Student: The target is a bacterial HEPN domain-containing protein: MTKIDVIKRWKESGRKNFDVARDMMKLGHYDWALFMGQLALEKLLKGLVVKRTGKLPPPVHNLVQLAKAARLSFDTNKTANLTTITRFHIVARYDDVKYEFYKEATESYAEKWVKIIEEYFVWIQKLY

The starting nanobody, numbered sequentially along its chain, is: EVQLVESGGGLVQAGGSLRLSCVASGITIEDNPMAWYRQPPGNERDWVATIYYTSTIYADSVKGRFTVSRDNAKNTLYLQMNSLEPEDTATYYCWDIEHDIWGQGTLVTVSS

Computed backbone of the complex, before any changes:
């Protein structure tokens, strides 16, 4: 695959994950919606790393680390939000914390964070 | 080369059971988020179930009848389908969500 093809694949795959996140919201699976939203931003940032640096993205889920690797400028509010969204990937993986995440991921909590994720998805897309 | 290959489809009478397999090669699917989708004849692809680690979620239409599982030793995802109904007739696809890889599908036909 060419560099252009790799970037396009990351971007398209991120879009698909965000579409799944919205589907999970409609189905009432709020913890899964947040997890899919994190993955959407992760992939979009990984594609941007390739586009801006020509290097393979770090094999991590940490959105702050990926945003820095993509050479993005962002304030402390974005840093805090990206840190929170990063947790959605991690807490979904561990049995002893995922029940607490399921309880935390109410409809209103997920609506708030999916909206922030969508705003960041649009922001990162504009930087392509 | 990375592939997902579905099998186990076929013709079954209503009330019957089938087990679908999705064999992965070129990647290890252990702990990957995986999903089953289905496409009824003449319709769009519908979500069926998702598995991530041991956590599973199901579409309301299949809850209590379908079970998704995986065998990491065989690098294989399964869909156990019980109490099949004619509306379950579709081509069933597996999807590796993280790598964005789809299988080619396996046809299930449920006769009344």
């Amino acid at each position: 695959m060419t560099k252009i093809d790799v970037i396009k694949r990351w971007k398209e795959s991120g879009r698909k994950n965000f579409d799944v996140a919205r589907d999970m919201m409609k189905l009432g699976h709020y913890d899964w919606a947040l997890f899919m939203g994190q993955l959407a931003l992760e992939k979009l940032l990984k594609g941007l790393v390739v586009k801006r640096t020509g290097k393979l993205p770090p094999p991590v889920h940490n959105l702050v680390q990926l945003a820095k690797a993509a050479r993005l400028s962002f304030d402390t509010n974005k840093t805090a939000n990206l840190t929170t969204i990063t947790r959605f990937h991690i807490v979904a993986r561990y049995d002893d914390v995922k029940y607490e995440f399921y309880k935390e991921a109410t409809e209103s909590y997920a609506e708030k964070w999916v909206k922030i994720i969508e705003e960041y998805f649009v922001w990162i897309q504009k930087l392509y | 080369e990375v592939q997902l290959v579905e099998s186990g489809g076929g013709l079954v009478q209503a009330g019957g059971s089938l087990r679908l397999s999705c064999v992965a090669s070129g990647i290890t699917i252990e702990d990957n988020p995986m999903a089953w989708y289905r496409q009824p004849p003449g319709n769009e692809r519908d979500w069926v179930a998702t598995i991530y680690y041991t956590s599973t979620i199901y579409a309301d239409s299949v809850k209590g009848r379908f079970t998704v599982s995986r065998d990491n030793a065989k690098n294989t995802l399964y869909l156990q389908m019980n109490s099949l109904e004619p509306e379950d007739t579709a081509t069933y696809y597996c999807w590796d969500i993280e790598h964005d890889i789809w299988g080619q599908g396996t046809l299930v036909t449920v006769s009344s």

Where do they meet?

Tutor: On a mostly helical surface. The binder's CDR2 covers target W32, F35 and R93, and framework W47 rests on target M24 and L27. CDR3 reaches target K16, V20, M36 and K43. All structures and binding effects here are computed, not measured. Each variant is compared with the parent, the best design so far.

Student: What does W to Y at position 95 do?

Tutor: Predicted binding is much weaker. In the parent, this CDR3 tryptophan lies against target V20, and its broad ring may cover that nonpolar side chain better than tyrosine can. The variant has no reliable pose to confirm this.

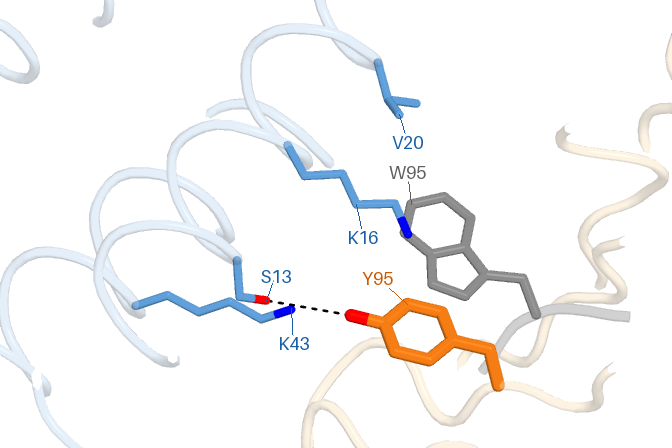
W to Y at position 95 near target K16 and V20, with the old side chain gray, the new orange and the target blue. These views use one predicted model apiece and draw its polar contacts as dashes; the discussion ignores those that don't recur across predictions.

Student: And Y to L at position 52, with T to S at position 54?

Tutor: The pair is predicted to be tolerated, and the parent stays. Leucine keeps target W32 and F35 but gives up A92 and R93, including a hydrogen bond, so that bond seems dispensable. Either residue at 54 only grazes the target.

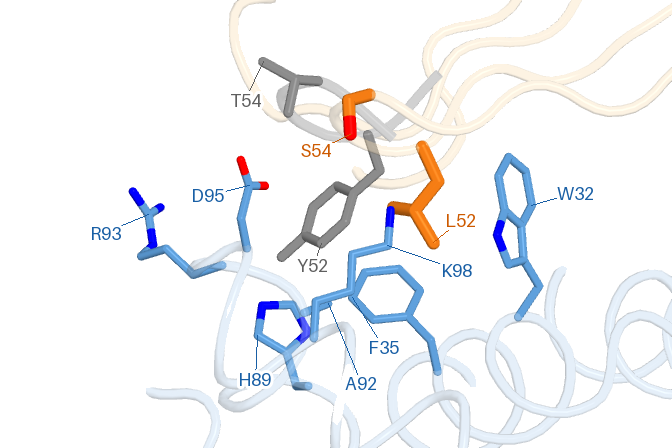
Y to L at position 52 and T to S at position 54, with target W32, F35, R93 and D95.

Student: Y to T at position 58, with D to E at position 100?

Tutor: Predicted binding is sharply reduced. Binder Y58 only brushes target H29, whereas D100 forms a salt bridge with target K16. Glutamate keeps the charge but may be too long, though with two mutations and no dependable pose, that is a guess.

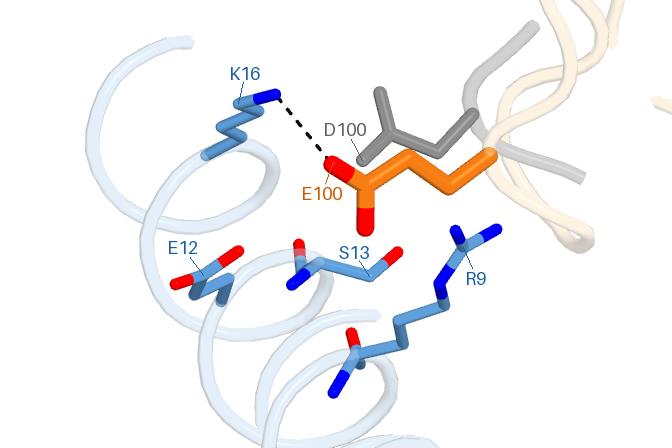
D to E at position 100, with target S13 and K16.

Student: Y to F at position 53, with D to H at position 100?

Tutor: This is predicted to be highly damaging. Phenylalanine lacks the hydroxyl of Y53, which hydrogen-bonds to target R93, and histidine lacks the negative charge that suits target K16. The pose is uncertain, and the effects can't be separated.

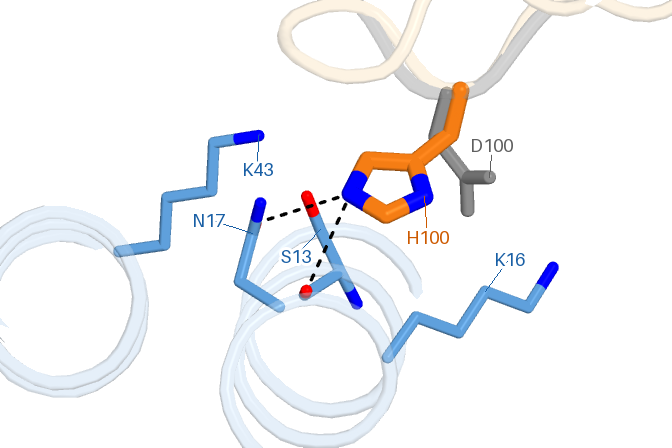
D to H at position 100, with target S13, K16 and N17.

Student: Y to L at position 52, with Y to G at position 53?

Tutor: Predicted binding is stronger, and this becomes the parent. Leucine sits on target W32, F35 and A92, while G53 makes no lasting contact. Both tyrosines' hydrogen bonds to target R93 go, as does binder S55's to target K98. The contacts don't explain the gain, though glycine might let the loop relax.

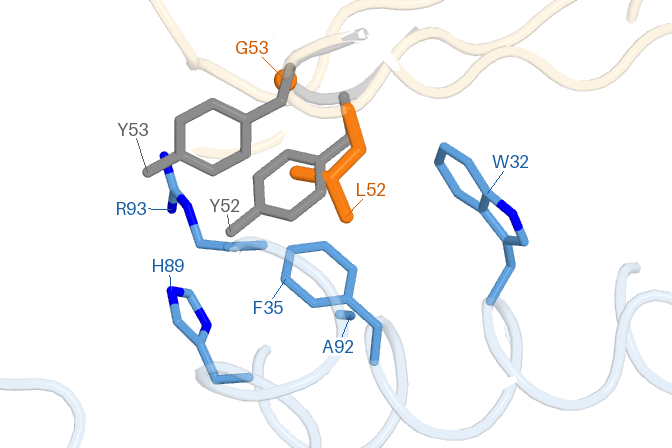
Y to L at position 52 and Y to G at position 53, with target W32, F35 and R93.

Student: L to P at position 52, with T to W at position 54?

Tutor: Predicted binding is weaker. Proline only skims target W32, abandoning leucine's hydrophobic contacts. Tryptophan reaches target Y99 and Y102, but that apparently doesn't compensate.

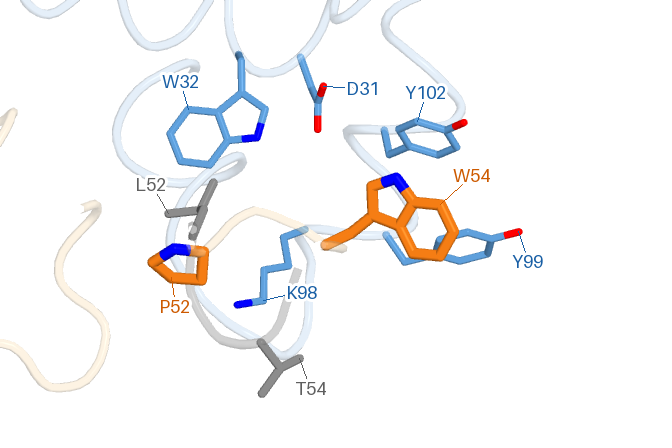
L to P at position 52 and T to W at position 54, with the old binder overlaid on the new pose near target W32, Y99 and Y102.

Student: P to A at position 33, with W to F at position 95?

Tutor: Together they are predicted to be damaging. Alanine in CDR1 still meets target F35, but phenylalanine loses target V20. Binder W47 also leaves target L27, and E98 loses its backbone hydrogen bond to target K43. I suspect the smaller ring at 95.

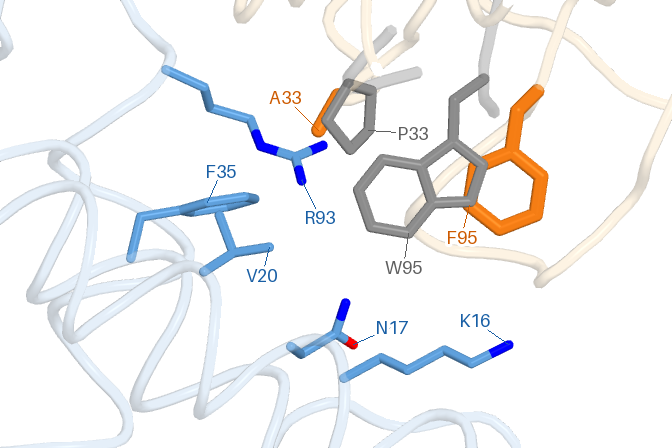
P to A at position 33 and W to F at position 95, with target V20 and F35.

Student: What about T to S at position 54 alone?

Tutor: Predicted binding is essentially unchanged, so threonine stays. Serine hydrogen-bonds to target D95, which threonine only grazes, perhaps gaining little because water competes for such bonds.

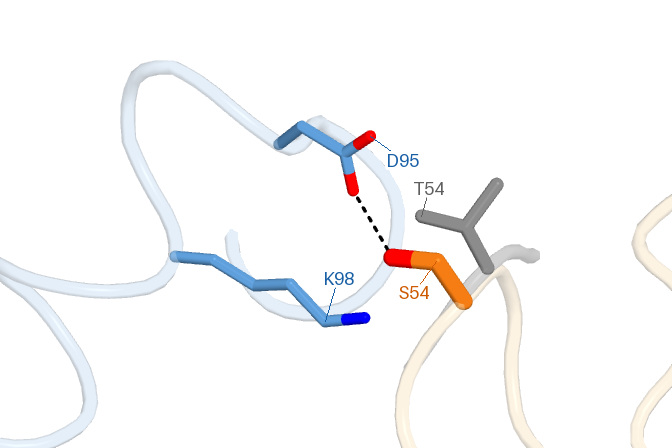
T to S at position 54, with target D95 and K98.

Student: I to L at position 97?

Tutor: Predicted binding is improved, and the mutation is kept. Leucine retains isoleucine's contact with target M36 and backbone hydrogen bond to K43, adding contact with V20 and a backbone bond to N17. Branching farther from the backbone seems to fit this nonpolar patch, although binder D100 loses a hydrogen bond to target S13.

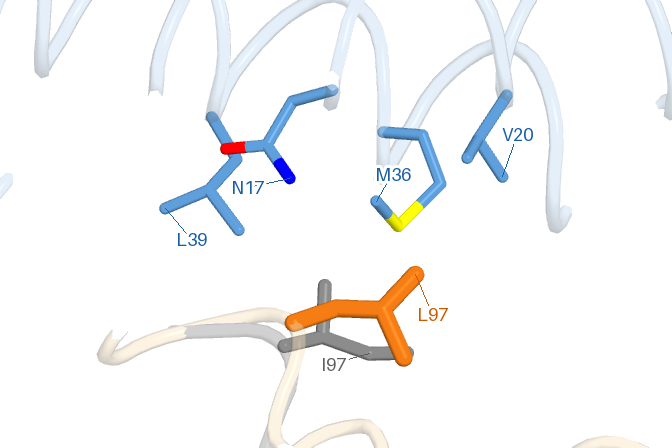
I to L at position 97, with target N17, V20 and M36.

Student: P to A at position 33 by itself?

Tutor: It is predicted to be advantageous and joins the parent. Alanine touches target F35 more lightly than proline, but binder S55 regains its bond to target K98, and binder E98 no longer sits near the like-charged target E42. The benefit may thus be indirect. It also points to F95 as the problem in the earlier pair.

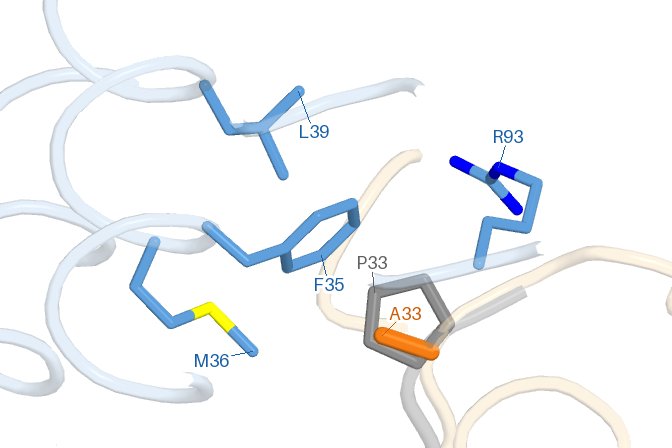
P to A at position 33, with target F35 and M36.

Student: D to G at position 31?

Tutor: Predicted binding is about the same, and the parent stands. Both residues hydrogen-bond to target R93 through the backbone, which probably makes the side chain unimportant.

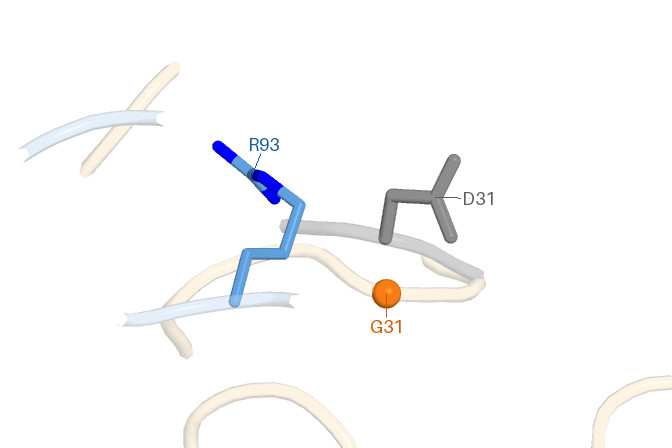
D to G at position 31, with target R93.

Student: L to F at position 52?

Tutor: Predicted binding is far weaker. Phenylalanine meets the same target residues as leucine: W32, F35, A92 and R93. Elsewhere, binder S55 settles against target K98 and L97 loses target V20. The ring may shift the binder, but tyrosine served here earlier, and the contacts don't explain so large a drop.

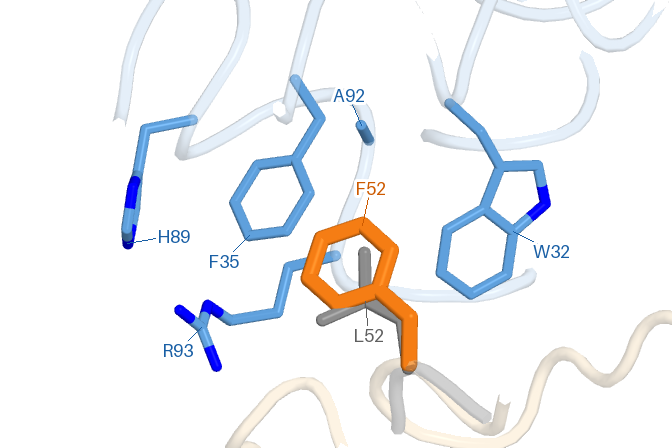
L to F at position 52, with target W32, F35, A92 and R93.

Student: D to P at position 31, T to K at position 50, T to H at position 54 and D to L at position 100?

Tutor: The set is predicted to be severely damaging, and no trustworthy pose emerges. Leucine can't form the salt bridge to target K16, and lysine puts a long, charged side chain where threonine meets target W32. The parent's hydrogen bonds from 31 and 54 are also at risk, so no single mutation can be blamed.

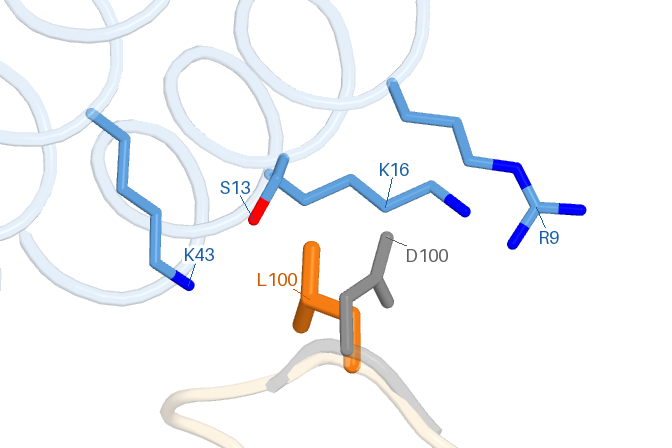
D to L at position 100, with target R9, S13 and K16.

Student: L back to I at position 97?

Tutor: Predicted binding is reduced. Contact with target V20 and the backbone bond to N17 both disappear, mirroring the earlier gain. Shape seems to matter here, since the two side chains are the same size.

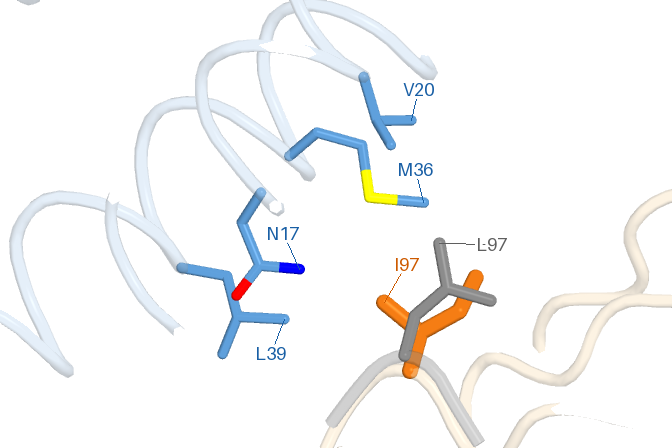
L to I at position 97, with target N17, V20 and M36.

Student: T to H at position 56, with W to Y at position 95?

Tutor: Predicted binding is greatly reduced. Position 56 only brushes target W32 either way, while tyrosine loses tryptophan's hold on target K16 and V20. Binder L97 slips off V20 too. Since Y95 alone was very costly, it is the likelier cause.

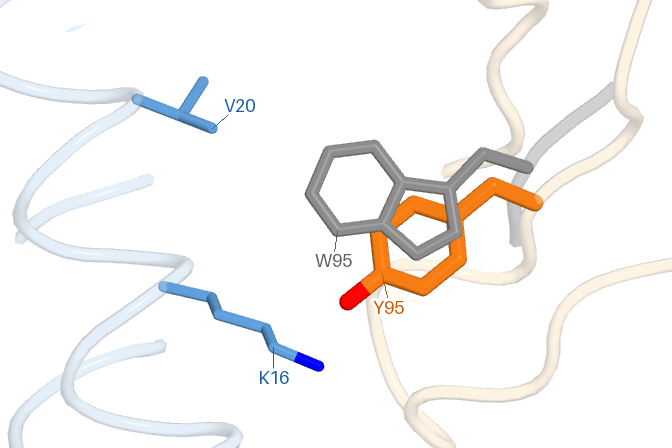
W to Y at position 95, with target K16 and V20.

Student: D to G at position 31, I to G at position 51, T to S at position 54 and H to S at position 99?

Tutor: Predicted binding is stronger, and all four are kept. G31 retains the backbone bond to target R93, and position 51 still only grazes target W32. S54 bonds to target D95 but no longer K98, and S99 loses the backbone bond to target R9. Binder A33 sits closer on target F35, while S55 leaves target W32 and trades its bond to K98 for packing. The contacts offer no clear explanation. The mutations at 31 and 54 were each neutral alone, so 51, 99 or the combination may be responsible.

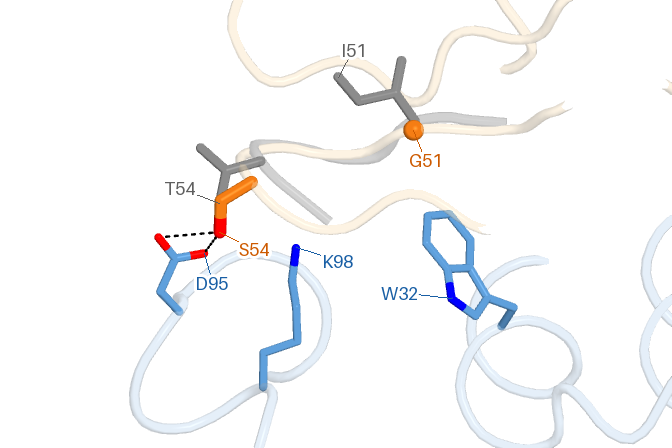
T to S at position 54 and I to G at position 51, with target W32, D95 and K98.

Student: Which design is best overall?

Tutor: That last variant, with a confidently modeled interface and much stronger predicted binding than the start: EVQLVESGGGLVQAGGSLRLSCVASGITIEGNAMAWYRQPPGNERDWVATGLGSSTIYADSVKGRFTVSRDNAKNTLYLQMNSLEPEDTATYYCWDLESDIWGQGTLVTVSS

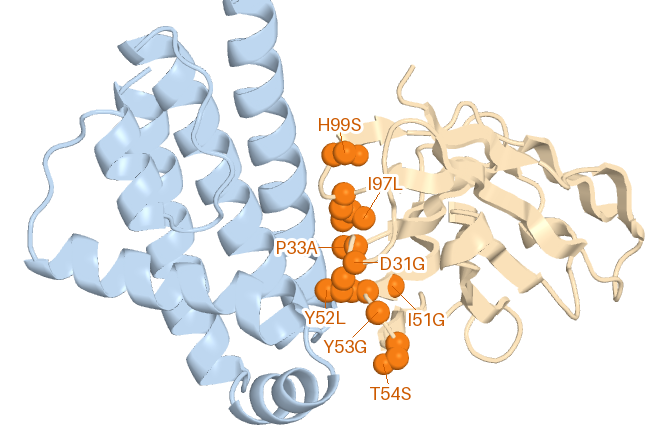
The final complex, target pale blue and binder pale orange, with side chains that differ from the start as orange spheres.

Student: So what does this target want from a binder?

Tutor: The predictions favor tryptophan at binder position 95 and leucine at 97 over target V20 and M36, with leucine at 52 on target W32 and F35. They also favor alanine over proline at 33, and accommodate small residues at 31, 51, 53, 54 and 99. Binder W47, T50 and I57 cover target M24, L27 and W32 in the best design, though none is varied alone.

Aspartate at 100 suits target K16, and every variant replacing it has much weaker predicted binding, albeit always alongside other mutations. Binder E98 ends with a salt bridge to target R93. The predictions argue against smaller rings at 95, isoleucine at 97, and phenylalanine or probably proline at 52.